# Side-chain changes in a minibinder against UPF0122 protein MFMK1_002037

The target was the UPF0122 protein MFMK1_002037 from Bacillota.

Target sequence: MLVKTTRMARLFDFYGELLTEKQQLMIELYYHHDLSLGEISDQLAVSRQAVHDNLRRTEKILQEYENKIKLISRYENITLEIIGLQNLLDEAVQDPHLKQRGKKMLDAVKEKLIP

Starting binder sequence: SEKAAKKMKKEIVKEILEASDDDDDDDKVTDEQFFSLLSLRRYILKAKGKGGLFERIIEKLNQ

A model of the two together, with the target as the first chain:
Amino acid sequence: MLVKTTRMARLFDFYGELLTEKQQLMIELYYHHDLSLGEISDQLAVSRQAVHDNLRRTEKILQEYENKIKLISRYENITLEIIGLQNLLDEAVQDPHLKQRGKKMLDAVKEKLIP
Amino acid sequence: SEKAAKKMKKEIVKEILEASDDDDDDDKVTDEQFFSLLSLRRYILKAKGKGGLFERIIEKLNQ
Repeated sequence: MLVKTTRMARLFDFYGELLTEKQQLMIELYYHHDLSLGEISDQLAVSRQAVHDNLRRTEKILQEYENKIKLISRYENITLEIIGLQNLLDEAVQDPHLKQRGKKMLDAVKEKLIP
Repeated sequence: SEKAAKKMKKEIVKEILEASDDDDDDDKVTDEQFFSLLSLRRYILKAKGKGGLFERIIEKLNQ
């Protein structure tokens, strides 16, 4: 449950703008506002099955975008490499002033990549 | 504008998907396309004035 929820949230953050407005709304209602399928059904005046089918279809579309574009995978790999560089800096640089300067530079790089 | 940024993102993704019609396993996304997509995502999130869905869910879990 939590792993799927966080995975879907990341997919939505990178690819959600490619979805229709209705798809975006249903994802927000379900994952952020924690509405049940019945509650979404009532609010949007559609059947529970239509909500379920829309969410399932939307999740598949988001996964297919990542399979082809790999934007999340590349972003995560870059993040891991930056963390590896931070660890190398901690191990290899003994001068505290140079170490702190290097940490600030890597933090600045991370900030530009992470919103 | 936010609407223009969303349109540019869709066009870049369309270009990427059309280039990959040959089912090539090589990295189809150029560095320029990748950073453009990240910049557009960052711009769109800033224009909305709230964090992304992942961040909002994590904040909710920490309450």

All structures and outcomes here were predicted rather than measured, and real binding may differ.

## Mutant 1: D31S/R42H/I44K

D31S/R42H/I44K was a poorer predicted binder than the starting design, which remained the parent sequence. Originally, binder Asp31 formed a salt bridge with target Arg74, Arg42 hydrogen-bonded to the target backbone at Glu111 and Lys112, and Ile44 lay against target Glu17. The mutant could not be placed reliably on the target, and no single change could be blamed.

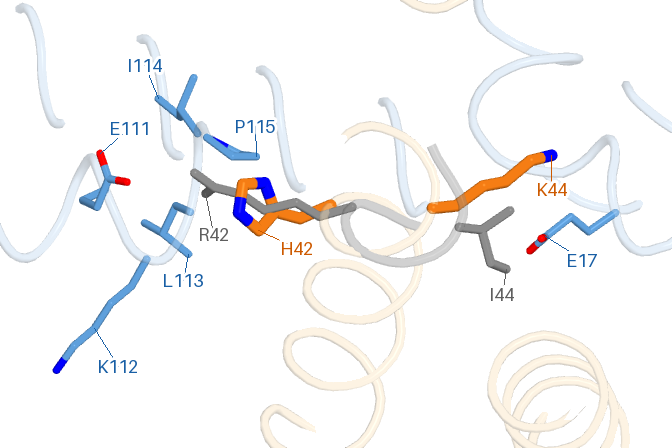
R42H and I44K near target Glu17 and Glu111 to Pro115, with old side chains gray, new ones orange and target residues blue. Dashes in these pictures mark polar contacts in a single prediction; the description keeps to bonds found in a majority of the models.

## Mutant 2: I57V

I57V was predicted to be neutral and was not kept. In the binder's third helix, Ile57 touched target Thr5 and Tyr31. The smaller valine met target Ala9 instead, while binder Leu61 reached target Leu2, suggesting an even exchange of contacts.

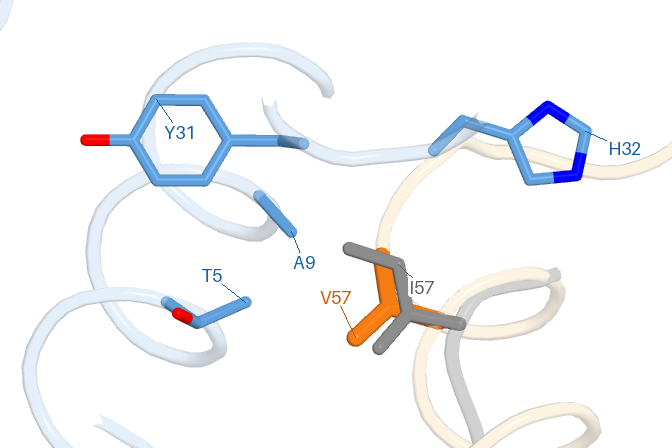
I57V beside target Thr5, Ala9, Tyr31 and His32.

## Mutant 3: L17Q

With L17Q, predicted affinity was far lower, and the change was discarded. Leu17, in the binder's first helix, had rested against target Tyr65 and Lys68. The mutant gave no dependable bound structure, but a polar amide probably suited the aromatic ring and lysine's hydrocarbon stem poorly.

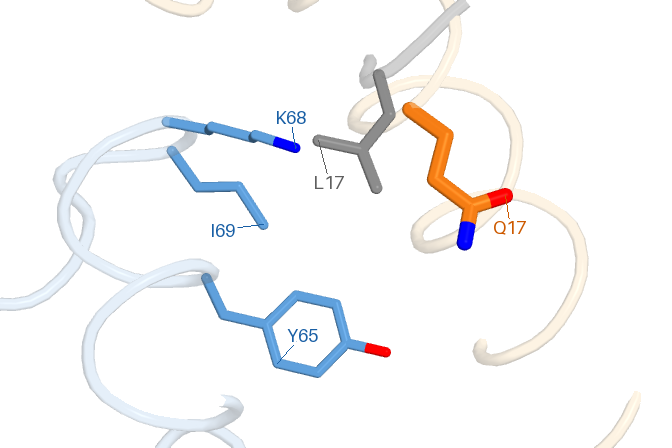
L17Q overlaid on the parent's pose, with target Tyr65, Lys68 and Ile69.

## Mutant 4: K6Q/L45I/F54Y

K6Q/L45I/F54Y was expected to be a stronger binder and became the parent sequence. Binder Gln6 still touched target Glu17, and Tyr54 retained phenylalanine's contacts with target Thr6, Ala9, Arg10 and Asp13. Binder position 45 lost a marginal contact with target Pro115, while binder Leu38 gained one with target Phe14. These modest shifts did not reveal which change mattered.

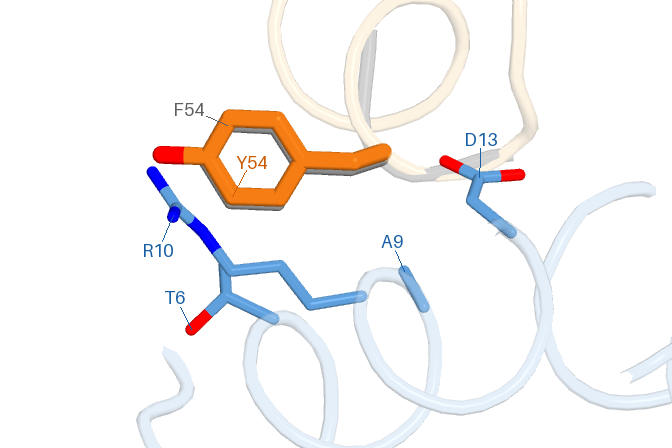
F54Y with target Thr6, Ala9, Arg10 and Asp13.

## Mutant 5: L17M

L17M scored about level with the parent sequence and was not adopted. Binder Met17 kept the contact with target Lys68 but lost that with Tyr65. Set beside the glutamine result, this suggested that nonpolar character mattered more here than exact shape.

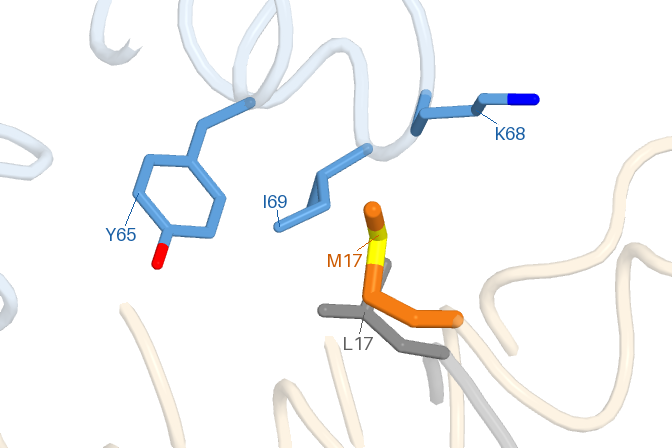
L17M beside target Tyr65, Lys68 and Ile69.

## Mutant 6: K9F

K9F was a far better predicted binder and was carried forward. In the binder's first helix, Lys9 had formed a salt bridge with target Glu17 and a hydrogen bond to the backbone of target Phe14. Phenylalanine instead settled against target Leu18. Binder Gln6 also gained a hydrogen bond to target Glu17, and binder Ile45 met target Pro115. Covering a hydrophobic side chain was plausibly worth more than polar interactions that compete with water.

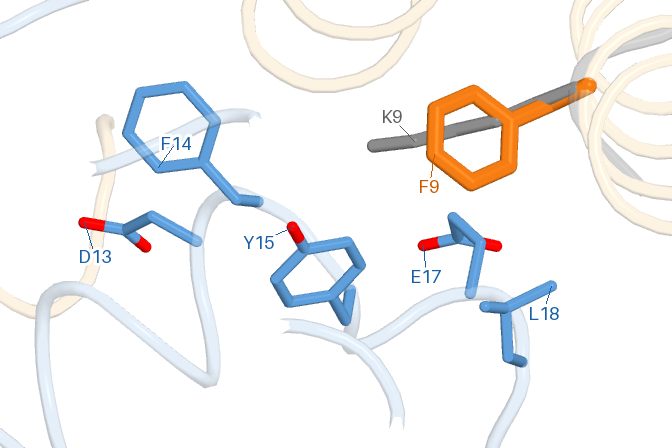
K9F with target Asp13, Phe14, Tyr15, Glu17 and Leu18.

## Mutant 7: L38I/G52S/L61R

Predicted affinity hardly moved with L38I/G52S/L61R, so the parent sequence stood. Binder Ile38 touched target Phe14 as leucine had, Ser52 made fuller contact with target Asp13, and position 61 traded a glancing contact with target Leu2 for similar ones with Thr5 and Thr6. Binder Ile45 lost target Pro115.

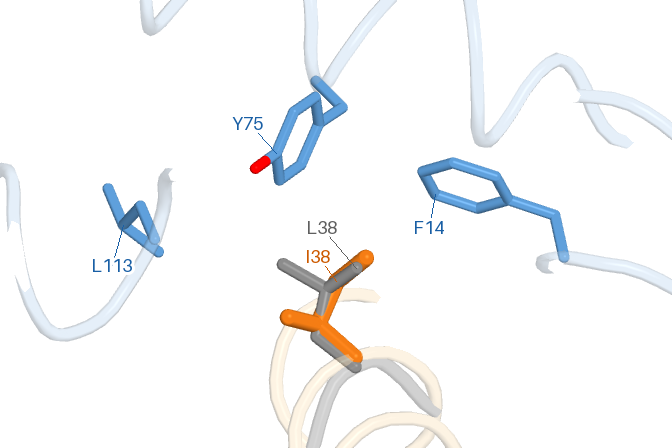
L38I with target Phe14, Tyr75 and Leu113.

## Mutant 8: L38I/R42K/G52S

L38I/R42K/G52S was predicted to be neutral and was set aside. Where binder Arg42 had only grazed the target, lysine hydrogen-bonded to the backbone of target Glu111 and touched Pro115. Binder Ile38 and Phe35 reached target Leu113, and Ser52 met target Asp13. Possibly offsetting these gains, binder Arg41 and Ile45 lost their packing against target Asp13 and Pro115, respectively.

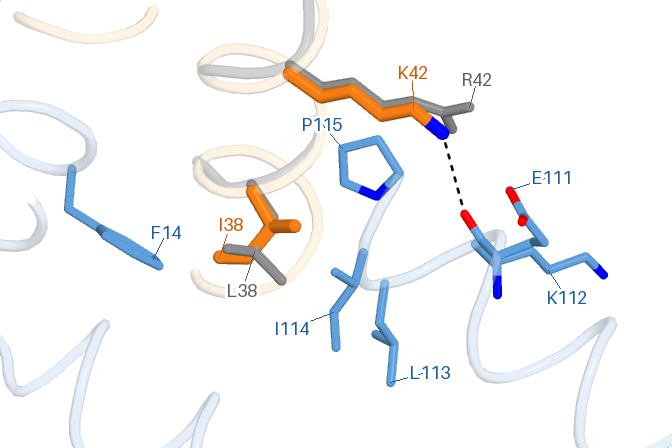
R42K and L38I near target Phe14 and Glu111 to Pro115.

## Mutant 9: L38D

L38D was expected to be a much weaker binder and was rejected. Leu38, in the binder's second helix, had lain against target Phe14, whereas aspartate found no consistent partner. Binder Arg41 also lost its packing against target Asp13. A short, charged side chain is costly to strip of water and probably could not replace leucine beside an aromatic ring.

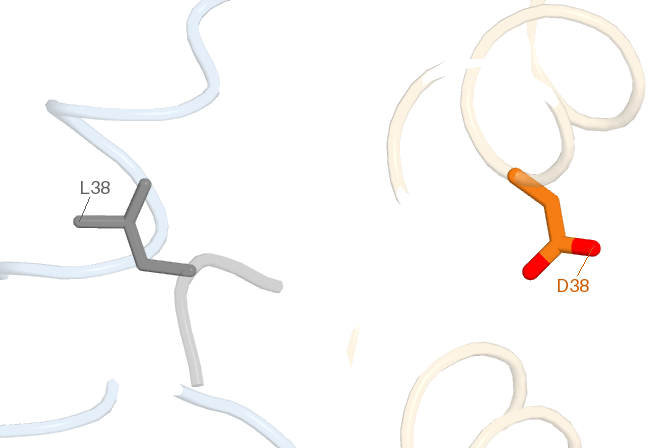
L38D, with the parent binder overlaid on the mutant's pose.

## Mutant 10: G52S

Alone, G52S left predicted affinity essentially unchanged and was not kept. In the loop before the binder's third helix, serine rested against target Asp13, which glycine had only brushed. This small polar contact apparently added little.

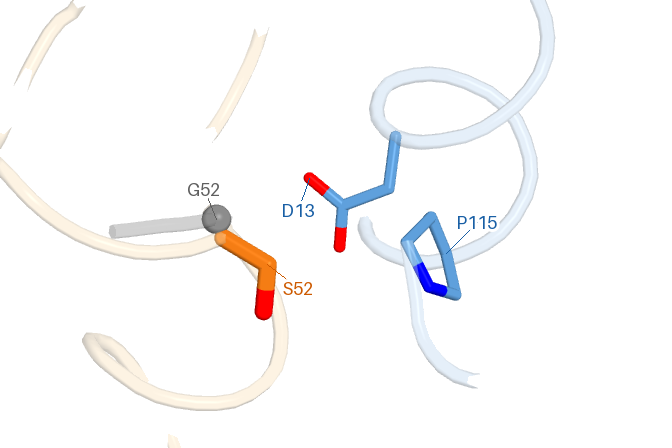
G52S with target Asp13 and Pro115.

## Mutant 11: L38I

L38I by itself scored about the same as the parent sequence, which was retained. Binder Ile38 preserved the contact with target Phe14 and added Leu113, while binder Asp26 formed a salt bridge with target Lys70. Another hydrophobic residue was thus tolerated, although the extra contacts brought no predicted benefit.

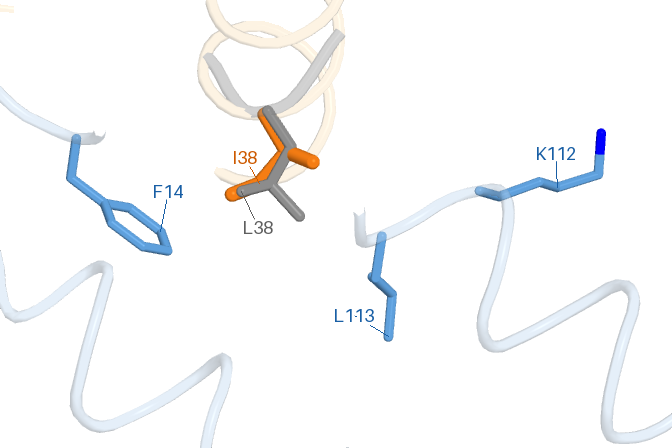
L38I beside target Phe14, Lys112 and Leu113.

## Mutant 12: L38M

L38M was predicted to be beneficial and entered the parent sequence. Binder Leu38 had contacted only target Phe14, but methionine also reached Tyr75 and Ile114. Nearby, binder Phe34 met target Ile114, Phe35 met target Leu113, and Arg42 formed a salt bridge with target Glu111, although Ile45 lost target Pro115. The longer, flexible side chain probably fitted this nonpolar patch better than branched leucine or isoleucine.

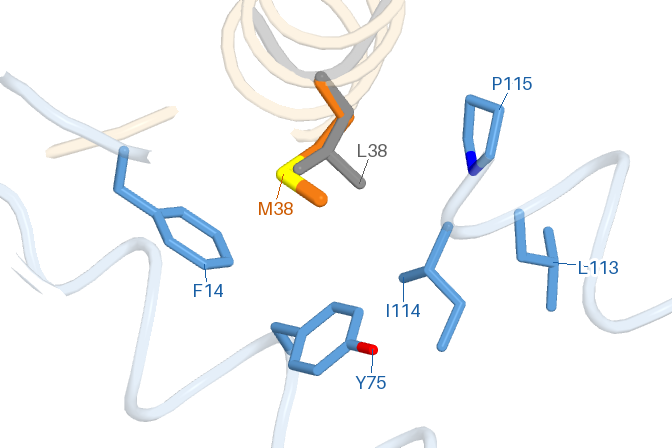
L38M with target Phe14, Tyr75, Leu113, Ile114 and Pro115.

## Mutant 13: V29F

V29F scored below the parent sequence and was dropped. Binder Val29, in a loop, had touched target Ile69 and made a backbone hydrogen bond to target Arg74. Phenylalanine touched both but lost that bond. Binder Phe34 and Met38 also lost target Ile114, and binder Arg42 its salt bridge, although Arg41 gained target Pro115. The bulky ring may have displaced the loop and adjoining helix.

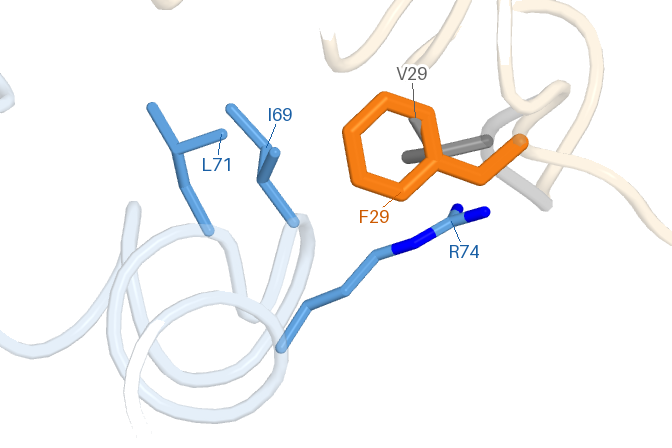
V29F beside target Ile69, Leu71 and Arg74.

## Mutant 14: G52S

In the parent sequence containing Met38, G52S was again predicted to be neutral and was left out. Binder Ser52 now hydrogen-bonded to target Asp13, and binder Met38 exchanged target Tyr75 for Leu71. The new bond may merely have replaced one to water.

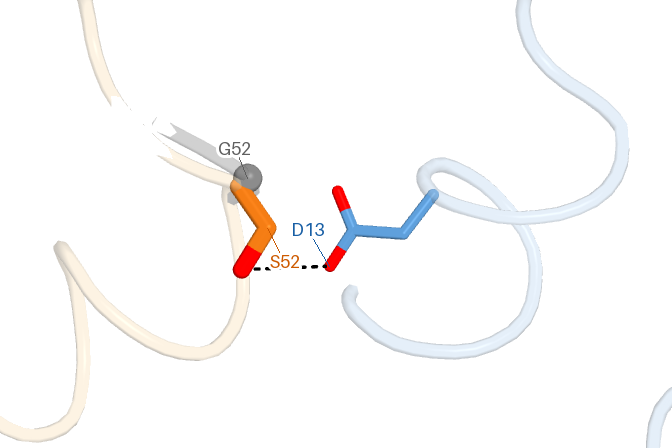
G52S next to target Asp13.

## Mutant 15: K28A/M38I/E59D

K28A/M38I/E59D was predicted to be deleterious and was not adopted. Binder positions 28 and 59 had no consistent target partner before or after. Binder Ile38 kept target Phe14 but exchanged Tyr75 and Ile114 for Leu113. The contacts that binder Phe34, Phe35 and Arg42 had gained with methionine disappeared, while others formed with target Lys112 and Pro115. Losing methionine was the likeliest cause, although the other changes could have contributed.

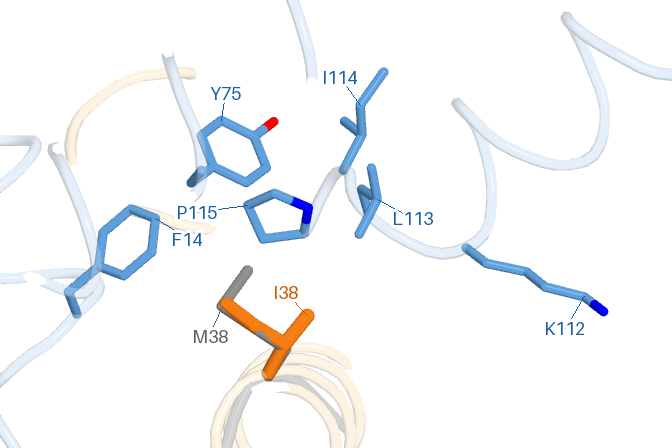
M38I with target Phe14, Tyr75 and Lys112 to Pro115.

## Mutant 16: S20I

S20I was neither a better nor a poorer predicted binder and was not retained. In the binder's first helix, Ser20 had no regular target contact, whereas isoleucine reached target Lys68. Binder Met38 shifted from target Tyr75 to Leu71. Further packing against a flexible lysine apparently offered little.

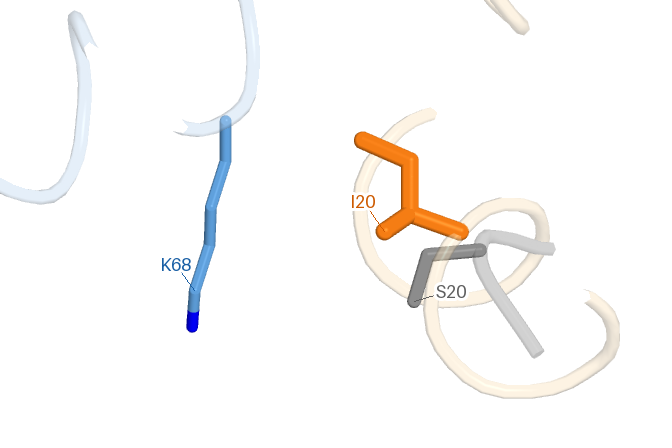
S20I next to target Lys68.

## The final design

The best design was mutant 12, carrying K6Q/K9F/L38M/L45I/F54Y. Its predicted affinity was far higher than that of the starting design, and its interface was modelled with confidence.

Final binder sequence: SEKAAQKMFKEIVKEILEASDDDDDDDKVTDEQFFSLMSLRRYIIKAKGKGGLYERIIEKLNQ

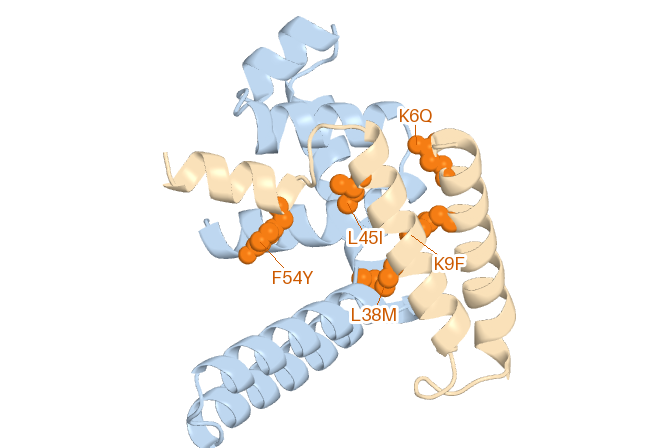
The final complex, with the target pale blue, the binder pale orange and the changed side chains as orange spheres.

## What this target wants from a binder

The predictions favored hydrophobic side chains at three binder positions: phenylalanine at 9 against target Leu18, leucine or methionine at 17 near target Tyr65 and Lys68, and methionine at 38 among target Phe14, Tyr75 and Ile114. Valine was preferred to phenylalanine at binder position 29. Binder Val13, Ile16, Phe34, Phe35, Leu37 and Leu53 supplied further nonpolar contacts but were never varied, and Gln6, Ile45 and Tyr54 were favored only as a group.

Salt bridges joined binder Asp31, Arg42, Lys48 and Lys60 to target Arg74, Glu111, Glu17 and Asp34, respectively, and binder Lys50 and Arg56 to target Glu28, although their individual worth was not established.

The predictions argued against glutamine at binder position 17, aspartate at 38, a bulky ring at 29 and the combination D31S/R42H/I44K. Added contacts at positions 20 and 52 made little difference. The clearest predicted gains came from fitting nonpolar side chains to the target's hydrophobic patches.